# Tuning a nanobody against Cmr5

The target was Cmr5, a CRISPR type III-B/RAMP module-associated protein from Desulfitobacterium dehalogenans, and the binder was a nanobody. All structures and binding outcomes here were computed, not measured.

Target sequence: MSVKSFYLERAKYAYDEIVEFKKKHSNNQSKSQSKLKSYSKSIPSYIKMNGLLATVAFLNNKRNGNDSVDKEAYKGLYDITVKWLKQAGFLKIENNDLLDSLVKSSPSKYKNVEREVLSLFTWIRRFAEGELEGED

Starting nanobody: QVQLVESGGGLVQAGGSLRLSCAASGFTGRFYIEAWYRQAPGKEREWVAAIITGNGDTKYADSVKGRFTISRDNAKNTVYLQMNSLKPEDTAVYYCYVLSGGEYWGQGTQVTVSA

Computed backbone of the complex, before any changes:
């Protein structure tokens, strides 16, 4: 029958988060916007090539890195992903630690989360391209 | 002033067809998503169909797949829902939805399908 899905709820969430990121980085800090736009295109490919767990480890490392512009962009993508997975009920995530939650997940839950993250980034890429400033 | 105006609702017998229209005016931002929702009495509003503005990809709820078709006239900023093989359970108020610089909803148009 009709499936009530997160399709439009996922899109609205991604839109609101991209707009919020734009607002937060609008004071001549548009380089972070350009970086988030560029990185949002790369994440789906990284997942497909290396898997979700490796991608999350990469994001976790980069959001704690030394370059403040890159750090903010990766932190934005990491936080957007964590918040969605929590509020949509896909994972219990404590202390903003997505890696730990994934390692503890059953194989079927892990695959569902991977599918959901890919779906989320379809919207993130689209809204980042349409709303964020700067070249990617 | 941003407006969404639905039309084309009405009473039709089961097996019949209707075509809904949603004319958008006053929008200045990029259109991302245009969609139809419906709400039967005492039920929650549910998604029916969506079109991704720009690339034209369409999505449908399972309950309407193969019977309903969403389309867009880019020149008129108008989205359509062609509803074929209508069933009594399709009876609802149908709402147009647009994501463009915010979320916007039409006032709704009643569709009633008699047995």
């Amino acid at each position: 029958m009709s499936v009530k899905s997160f399709y439009l709820e996922r899109a609205k969430y991604a839109y609101d988060e991209i707009v919020e990121f734009k607002k937060k980085h609008s004071n001549n800090q548009s380089k972070s916007q350009s970086k988030l736009k560029s990185y949002s295109k790369s994440i789906p490919s990284y997942i497909k090539m290396n898997g979700l767990l490796a991608t999350v480890a990469f994001l976790n490392n980069k959001r704690n890195g030394n370059d403040s512009v890159d750090k903010e962009a990766y932190k934005g993508l990491y936080d957007i992903t964590v918040k969605w997975l929590k509020q949509a009920g896909f994972l219990k995530i404590e202390n903003n630690d997505l890696l730990d939650s994934l390692v503890k997940s059953s194989p079927s839950k892990y695959k569902n989360v991977e599918r959901e993250v890919l779906s989320l980034f379809t919207w993130i890429r689209r809204f980042a391209e349409g709303e964020l400033e700067g070249e990617d | 002033q941003v407006q969404l105006v639905e039309s084309g609702g009405g009473l039709v017998q089961a097996g019949g067809s209707l075509r809904l229209s949603c004319a958008a005016s006053g929008f200045t931002g990029r259109f991302y998503i245009e969609a139809w929702y419906r709400q039967a009495p005492g039920k929650e509003r549910e998604w029916v169909a969506a079109i991704i503005t720009g690339n034209g990809d369409t999505k449908y709820a399972d309950s309407v797949k193969g019977r309903f078709t969403i389309s867009r006239d880019n020149a008129k900023n108008t989205v359509y829902l062609q509803m074929n093989s209508l069933k009594p359970e399709d009876t609802a108020v149908y709402y147009c939805y647009v994501l463009s610089g915010g979320e916007y909803w039409g006032q709704g148009t009643q569709v009633t399908v008699s047995a």

Residues are numbered sequentially along each chain, not by an antibody scheme.

The starting nanobody sat against a helical surface. In CDR1, Tyr32 packed on target Tyr15, Phe127 and Glu131, hydrogen-bonding to the last, while Ile33 touched target Leu8 and Trp123. Framework Tyr37 also met that leucine. In CDR2, Ile52 lay against target Tyr7, Trp123 and Arg126, and Lys59 against target Tyr7. In CDR3, Leu99 covered target Tyr15 and Phe127, and Glu103 formed a salt bridge with target Lys12.

Each mutant was built from the current lead, the best design up to that point, and compared with it.

## 1. Positions 30 and 59

With glutamate in place of Arg30 and aspartate in place of Lys59, the mutant was predicted to bind more tightly than the starting design.

Arg30 had only grazed target Glu129 and Gly130, whereas Glu30 formed a salt bridge with target Arg126. Binder Phe31, Tyr32 and Thr53 also gained contacts with that arginine. Asp59 gave up the packing on target Tyr7 and just reached target Lys4. Both charge reversals plausibly suited these basic neighbors, and they were carried forward together.

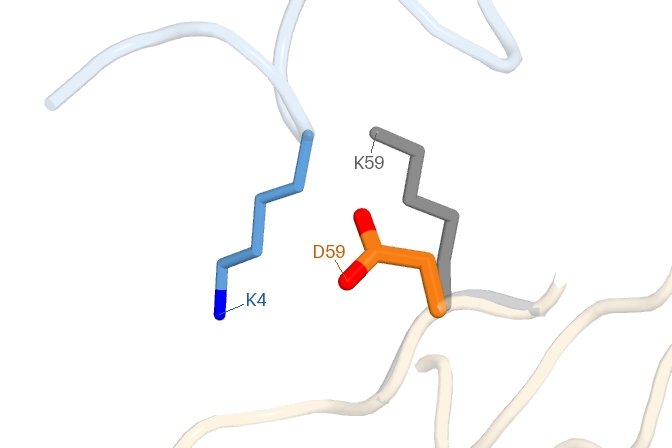
Aspartate (orange) in place of Lys59 (gray) near target Lys4 (blue), with the old binder laid onto the new pose. Dashes in these pictures mark polar contacts in a single prediction; the description keeps to bonds found in a majority of the models.

## 2. Positions 30 and 59

According to the prediction, tyrosine in place of Glu30 and tryptophan in place of Asp59 made the binder far worse at holding the target.

No reliable pose emerged. Both acids became bulky aromatics, which ruled out the salt bridge to target Arg126, but the cause remained uncertain. The current lead stayed.

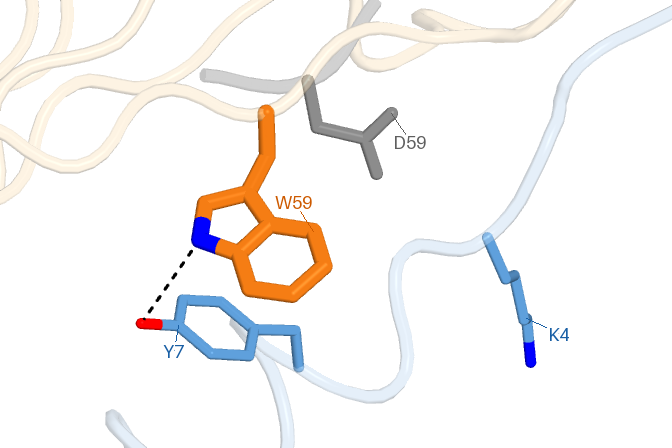
Tryptophan in place of Asp59, with target Lys4 and Tyr7.

## 3. Positions 57 and 102

What asparagine in place of Asp57 and phenylalanine in place of Gly102 produced was much weaker predicted binding.

The mutant could not be placed with confidence and was dropped. Asp57 had only brushed target Tyr7, but the backbone of Gly102 had hydrogen-bonded to target Tyr15. A large ring may have disturbed that close approach.

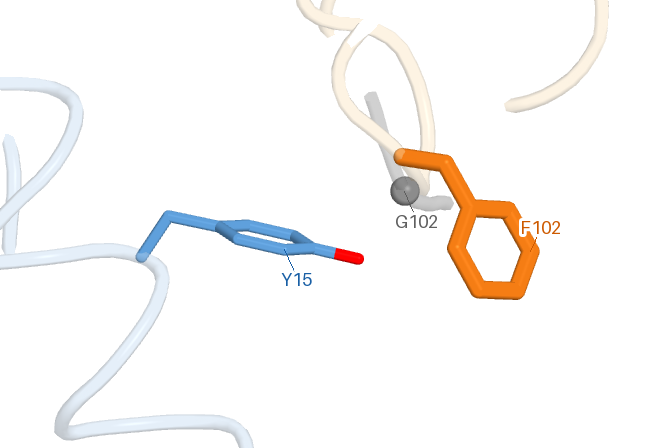
Phenylalanine in place of Gly102, with target Tyr15.

## 4. Positions 33 and 99

Following serine in place of Ile33 and aspartate in place of Leu99, the target was expected to be bound far worse than by the current lead.

Again the pose was uncertain. Ile33 had covered target Leu8 and Trp123, and Leu99 target Tyr15 and Phe127. Small polar or charged groups probably could not stand in against such hydrophobic partners, and neither was kept.

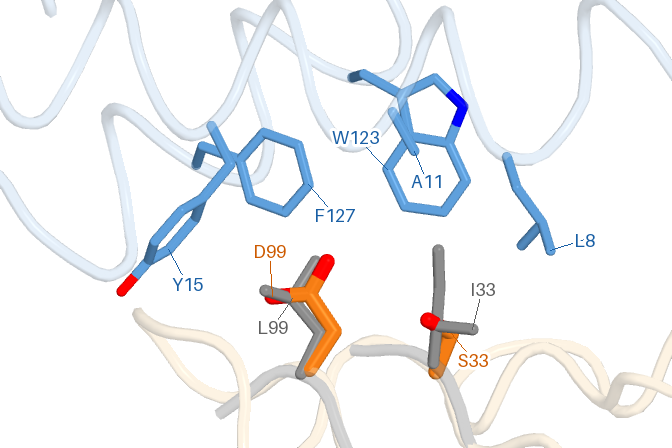
Serine in place of Ile33 and aspartate in place of Leu99, laid onto the earlier pose, with target Leu8, Ala11, Tyr15, Trp123 and Phe127.

## 5. Positions 30 and 53

With proline in place of Glu30 and valine in place of Thr53, predicted affinity increased.

Pro30 surrendered the salt bridge and only skimmed target Gly130, while Val53 kept the backbone hydrogen bond to target Arg126. Framework Glu46 began packing on target Val3, and framework Trp47 formed a backbone-to-backbone hydrogen bond with it. Binder Glu103, however, now lay near the like-charged target Asp16. Proline may have stiffened CDR1, though neither substitution was tested alone. This mutant became the current lead.

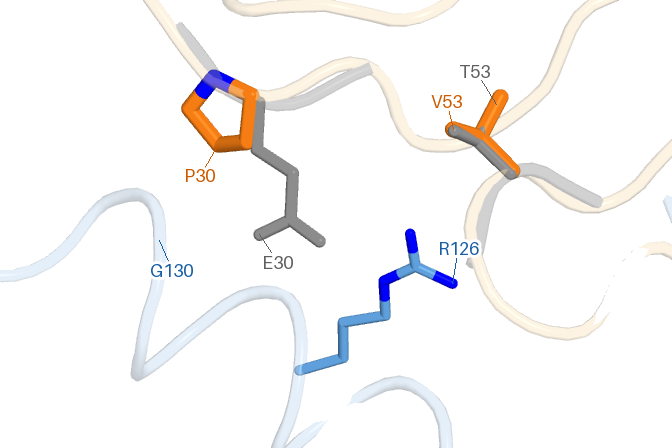
Valine in place of Thr53 and proline in place of Glu30, with target Arg126 and Gly130.

## 6. Positions 33 and 53

After phenylalanine went in place of Ile33 and aspartate in place of Val53, the binder showed a large loss in computed affinity.

Phe33 kept the old contacts and added target Ala11, and Asp53 retained the backbone bond to target Arg126. Yet binder Tyr37 lost a hydrogen bond to target Lys12, and binder Tyr97 its packing there. The larger ring may have nudged the surfaces apart. The current lead was retained.

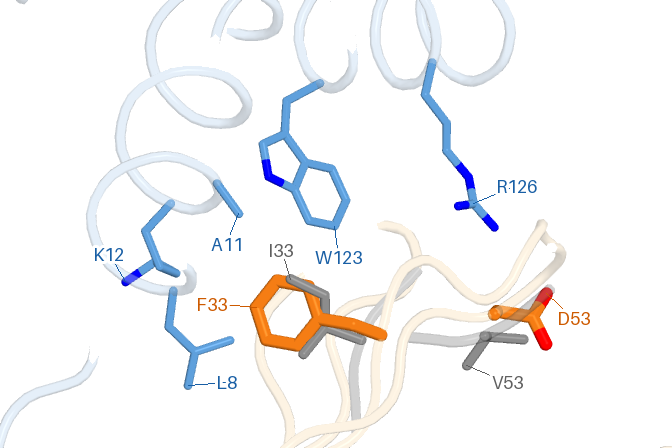
Phenylalanine in place of Ile33 and aspartate in place of Val53, with target Leu8, Ala11, Lys12, Trp123 and Arg126.

## 7. Positions 31 and 59

Isoleucine in place of Phe31 and lysine in place of Asp59 gave a far looser binder in the prediction.

Ile31 lost the backbone bond to target Arg126 and made no lasting contact. Lys59 traded a faint touch on target Ser5 for packing on target Tyr7. Binder Tyr37 and Tyr97 again released target Lys12, which apparently counted for more than Glu103 escaping target Asp16. The pair was discarded.

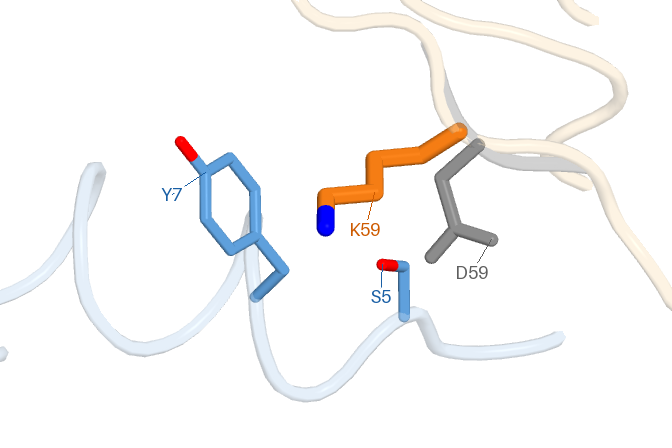
Lysine in place of Asp59, with target Ser5 and Tyr7.

## 8. Positions 32 and 99

Serine in place of Tyr32 and phenylalanine in place of Leu99 were predicted to make the binder much worse at holding the target.

The mutant had no dependable pose and was set aside. Tyr32 had spanned target Tyr15, Arg126, Phe127 and Glu131, a reach serine cannot match. Phenylalanine may also have crowded target Tyr15 and Phe127, where leucine had fitted.

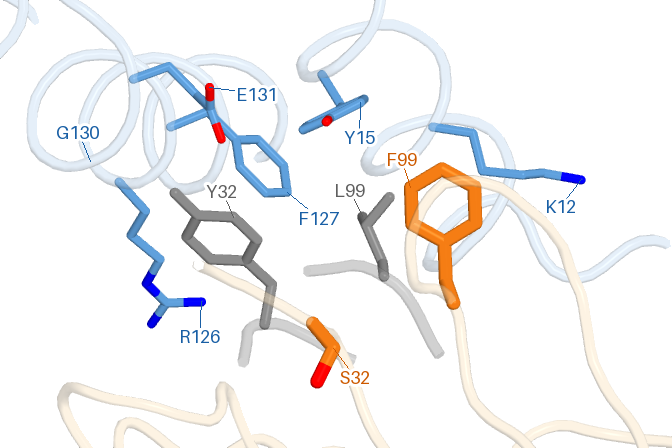
Serine in place of Tyr32 and phenylalanine in place of Leu99, with target Lys12, Tyr15, Arg126, Phe127, Gly130 and Glu131.

## 9. Positions 31 and 97

Leucine in place of Phe31 and histidine in place of Tyr97 produced weaker modelled binding.

Leu31 kept only a slight touch on target Arg126 instead of the backbone bond, and His97 no longer packed on target Lys12. Binder Tyr37 lost its bond to that lysine, and Glu46 and Trp47 their links to target Val3. New hydrogen bonds from binder Asp59 to target Ser5 and from the Gly101 backbone to target Glu131 seemingly did not compensate. The current lead stood.

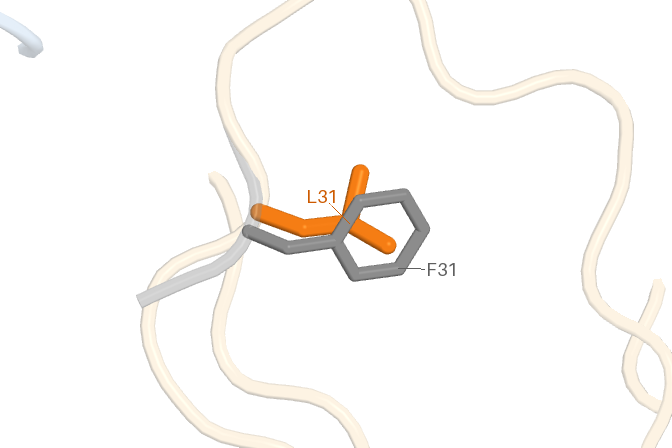
Leucine in place of Phe31, with no target residue close enough to be drawn.

## 10. Position 102

With glutamine in place of Gly102, the target was expected to be bound far worse than by the current lead.

This lone substitution left no trustworthy pose and was not kept. The backbone bond to target Tyr15 may depend on a conformation, or a tight fit, that glycine allows because it has no side chain.

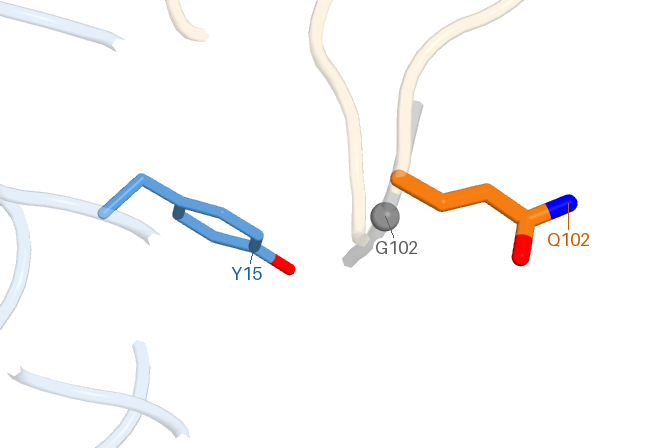
Glutamine in place of Gly102, with target Tyr15.

## 11. Position 103

With histidine in place of Glu103, computed affinity rose.

Glutamate had sat close to the negative charge of target Asp16. Histidine hydrogen-bonded to that aspartate and packed on both it and target Lys12, while framework Arg45 gained a backbone hydrogen bond to target Ser2. A mostly neutral ring probably suited a spot flanked by opposite charges. The mutant became the current lead.

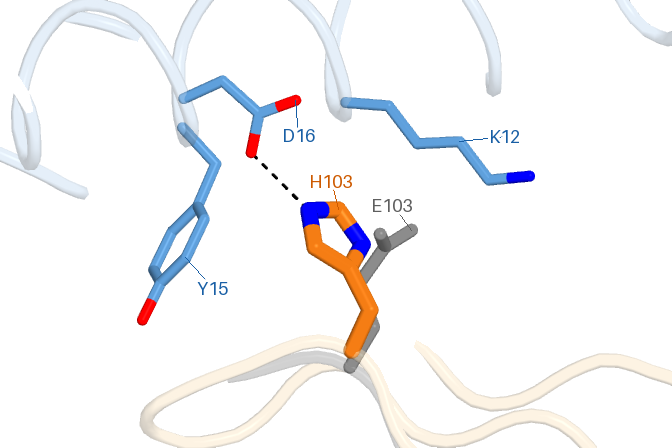
Histidine in place of Glu103, with target Lys12, Tyr15 and Asp16.

## 12. Position 103

After arginine went in place of His103, the binder showed a steep predicted loss in affinity.

Arg103 formed a salt bridge with target Asp16 and still packed on target Lys12. However, binder Arg45 lost its bond to target Ser2, and Trp47 its packing on target Val3. A long, positive side chain beside the lysine may have cost more than the salt bridge returned. Histidine stayed.

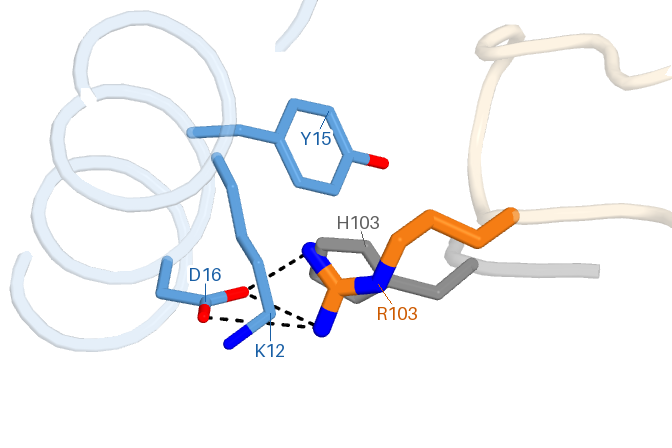
Arginine in place of His103, with target Lys12, Tyr15 and Asp16.

## 13. Positions 31 and 33

Isoleucine in place of Phe31 and tyrosine in place of Ile33 yielded a much looser modelled binder.

Ile31 lost the backbone bond to target Arg126, and Tyr33 kept target Leu8 but exchanged target Trp123 for Ala11. Binder Tyr37 and Tyr97 let go of target Lys12, and Arg45 of target Ser2. Either substitution could have shifted the fit, and neither was carried forward.

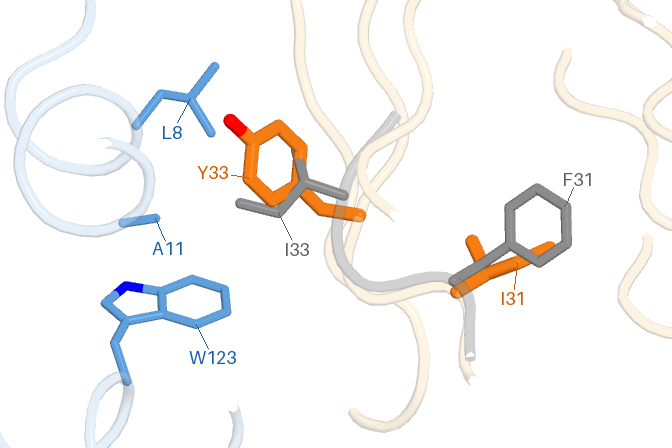
Tyrosine in place of Ile33 and isoleucine in place of Phe31, with target Leu8, Ala11 and Trp123.

## 14. Positions 33 and 102

By the prediction, valine in place of Ile33 and threonine in place of Gly102 left the binder far worse at holding the target.

No convincing pose was found, as with the other replacements of Gly102. Losing the glycine may have been enough, although valine also offered less surface to target Leu8 and Trp123. The current lead was unchanged.

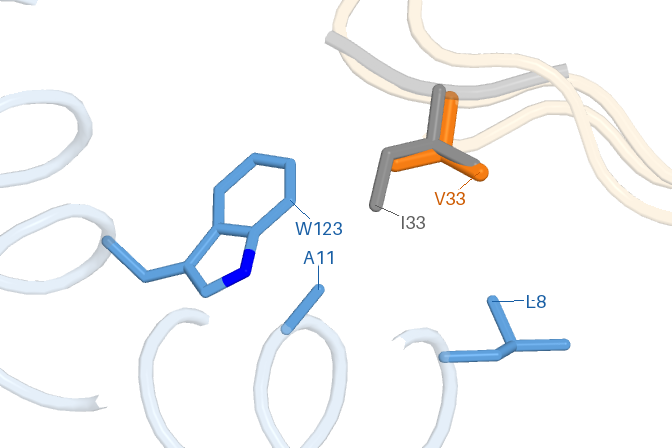
Valine in place of Ile33, with target Leu8, Ala11 and Trp123.

## 15. Positions 33 and 103

Valine in place of Ile33 and glutamine in place of His103 produced far weaker computed binding.

Val33 still packed on target Leu8 and Trp123. Gln103 lost the hydrogen bond to target Asp16 and made only glancing contact with it and target Lys12. This suggested that neutrality alone was insufficient there, though valine may have shared the blame. Both were dropped.

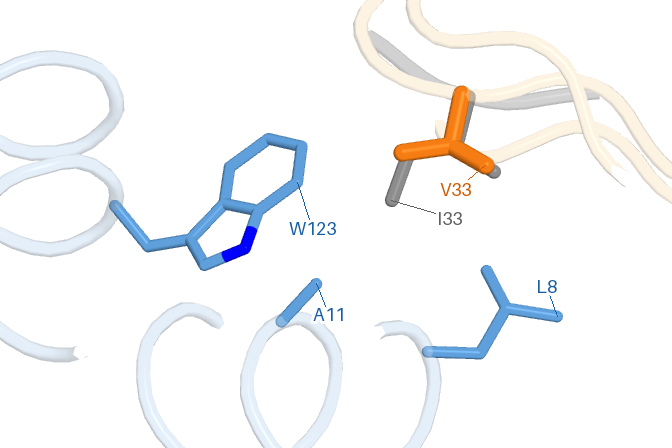
Valine in place of Ile33, with target Leu8, Ala11 and Trp123.

## 16. Positions 31 and 52

Following aspartate in place of Phe31 and leucine in place of Ile52, the target was predicted to be bound much worse than by the current lead.

Despite its complementary charge, Asp31 scarcely reached target Arg126 and lost the backbone bond. Leu52 kept the packing on target Tyr7 and Trp123. Binder Arg45 lost its bond to target Ser2, and Trp47 both its bond to and packing on target Val3, hinting at a wider shift. The mutant was not adopted.

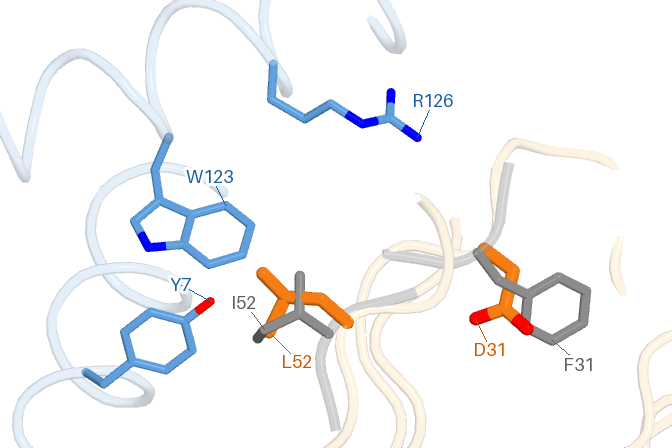
Leucine in place of Ile52 and aspartate in place of Phe31, with target Tyr7, Trp123 and Arg126.

## The resulting design

The best design was mutant 11, with proline in place of Arg30, valine in place of Thr53, aspartate in place of Lys59 and histidine in place of Glu103. Its interface was modelled with confidence, and its predicted binding was far better than at the start.

Final nanobody: QVQLVESGGGLVQAGGSLRLSCAASGFTGPFYIEAWYRQAPGKEREWVAAIIVGNGDTDYADSVKGRFTISRDNAKNTVYLQMNSLKPEDTAVYYCYVLSGGHYWGQGTQVTVSA

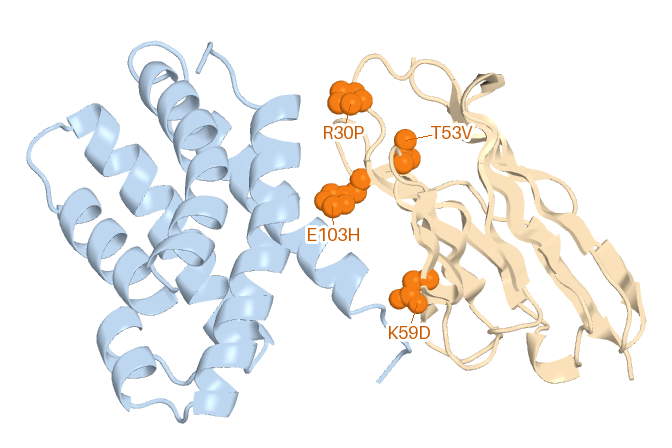
The whole final complex, with the target pale blue, the binder pale orange and side chains that differ from the start as orange spheres.

## What the target wants

The predictions favored a snug hydrophobic center: binder Ile33 against target Leu8 and Trp123, Ile52 against target Tyr7 and Trp123, and Leu99 and Tyr32 against target Tyr15 and Phe127, with the tyrosine also bonding to target Glu131. Every mutant altering these binder positions fared far worse, although each carried a second substitution.

Around that center, they favored Phe31 and Val53 with backbone bonds to target Arg126, Tyr37 and Tyr97 on target Lys12, and framework Arg45, Glu46 and Trp47 along the target's N-terminal loop. Pro30 and Asp59 arrived in improved pairs, so their individual worth remained unknown.

The clearest preferences, each isolated by single substitutions, were glycine at binder position 102 and a compact hydrogen-bonding ring, histidine, at 103 beside target Lys12 and Asp16. The predictions argued against a side chain at 102, a fixed charge at 103, resizing Ile33 or replacing Phe31, and against local gains that cost contacts with target Lys12 or the N-terminal loop.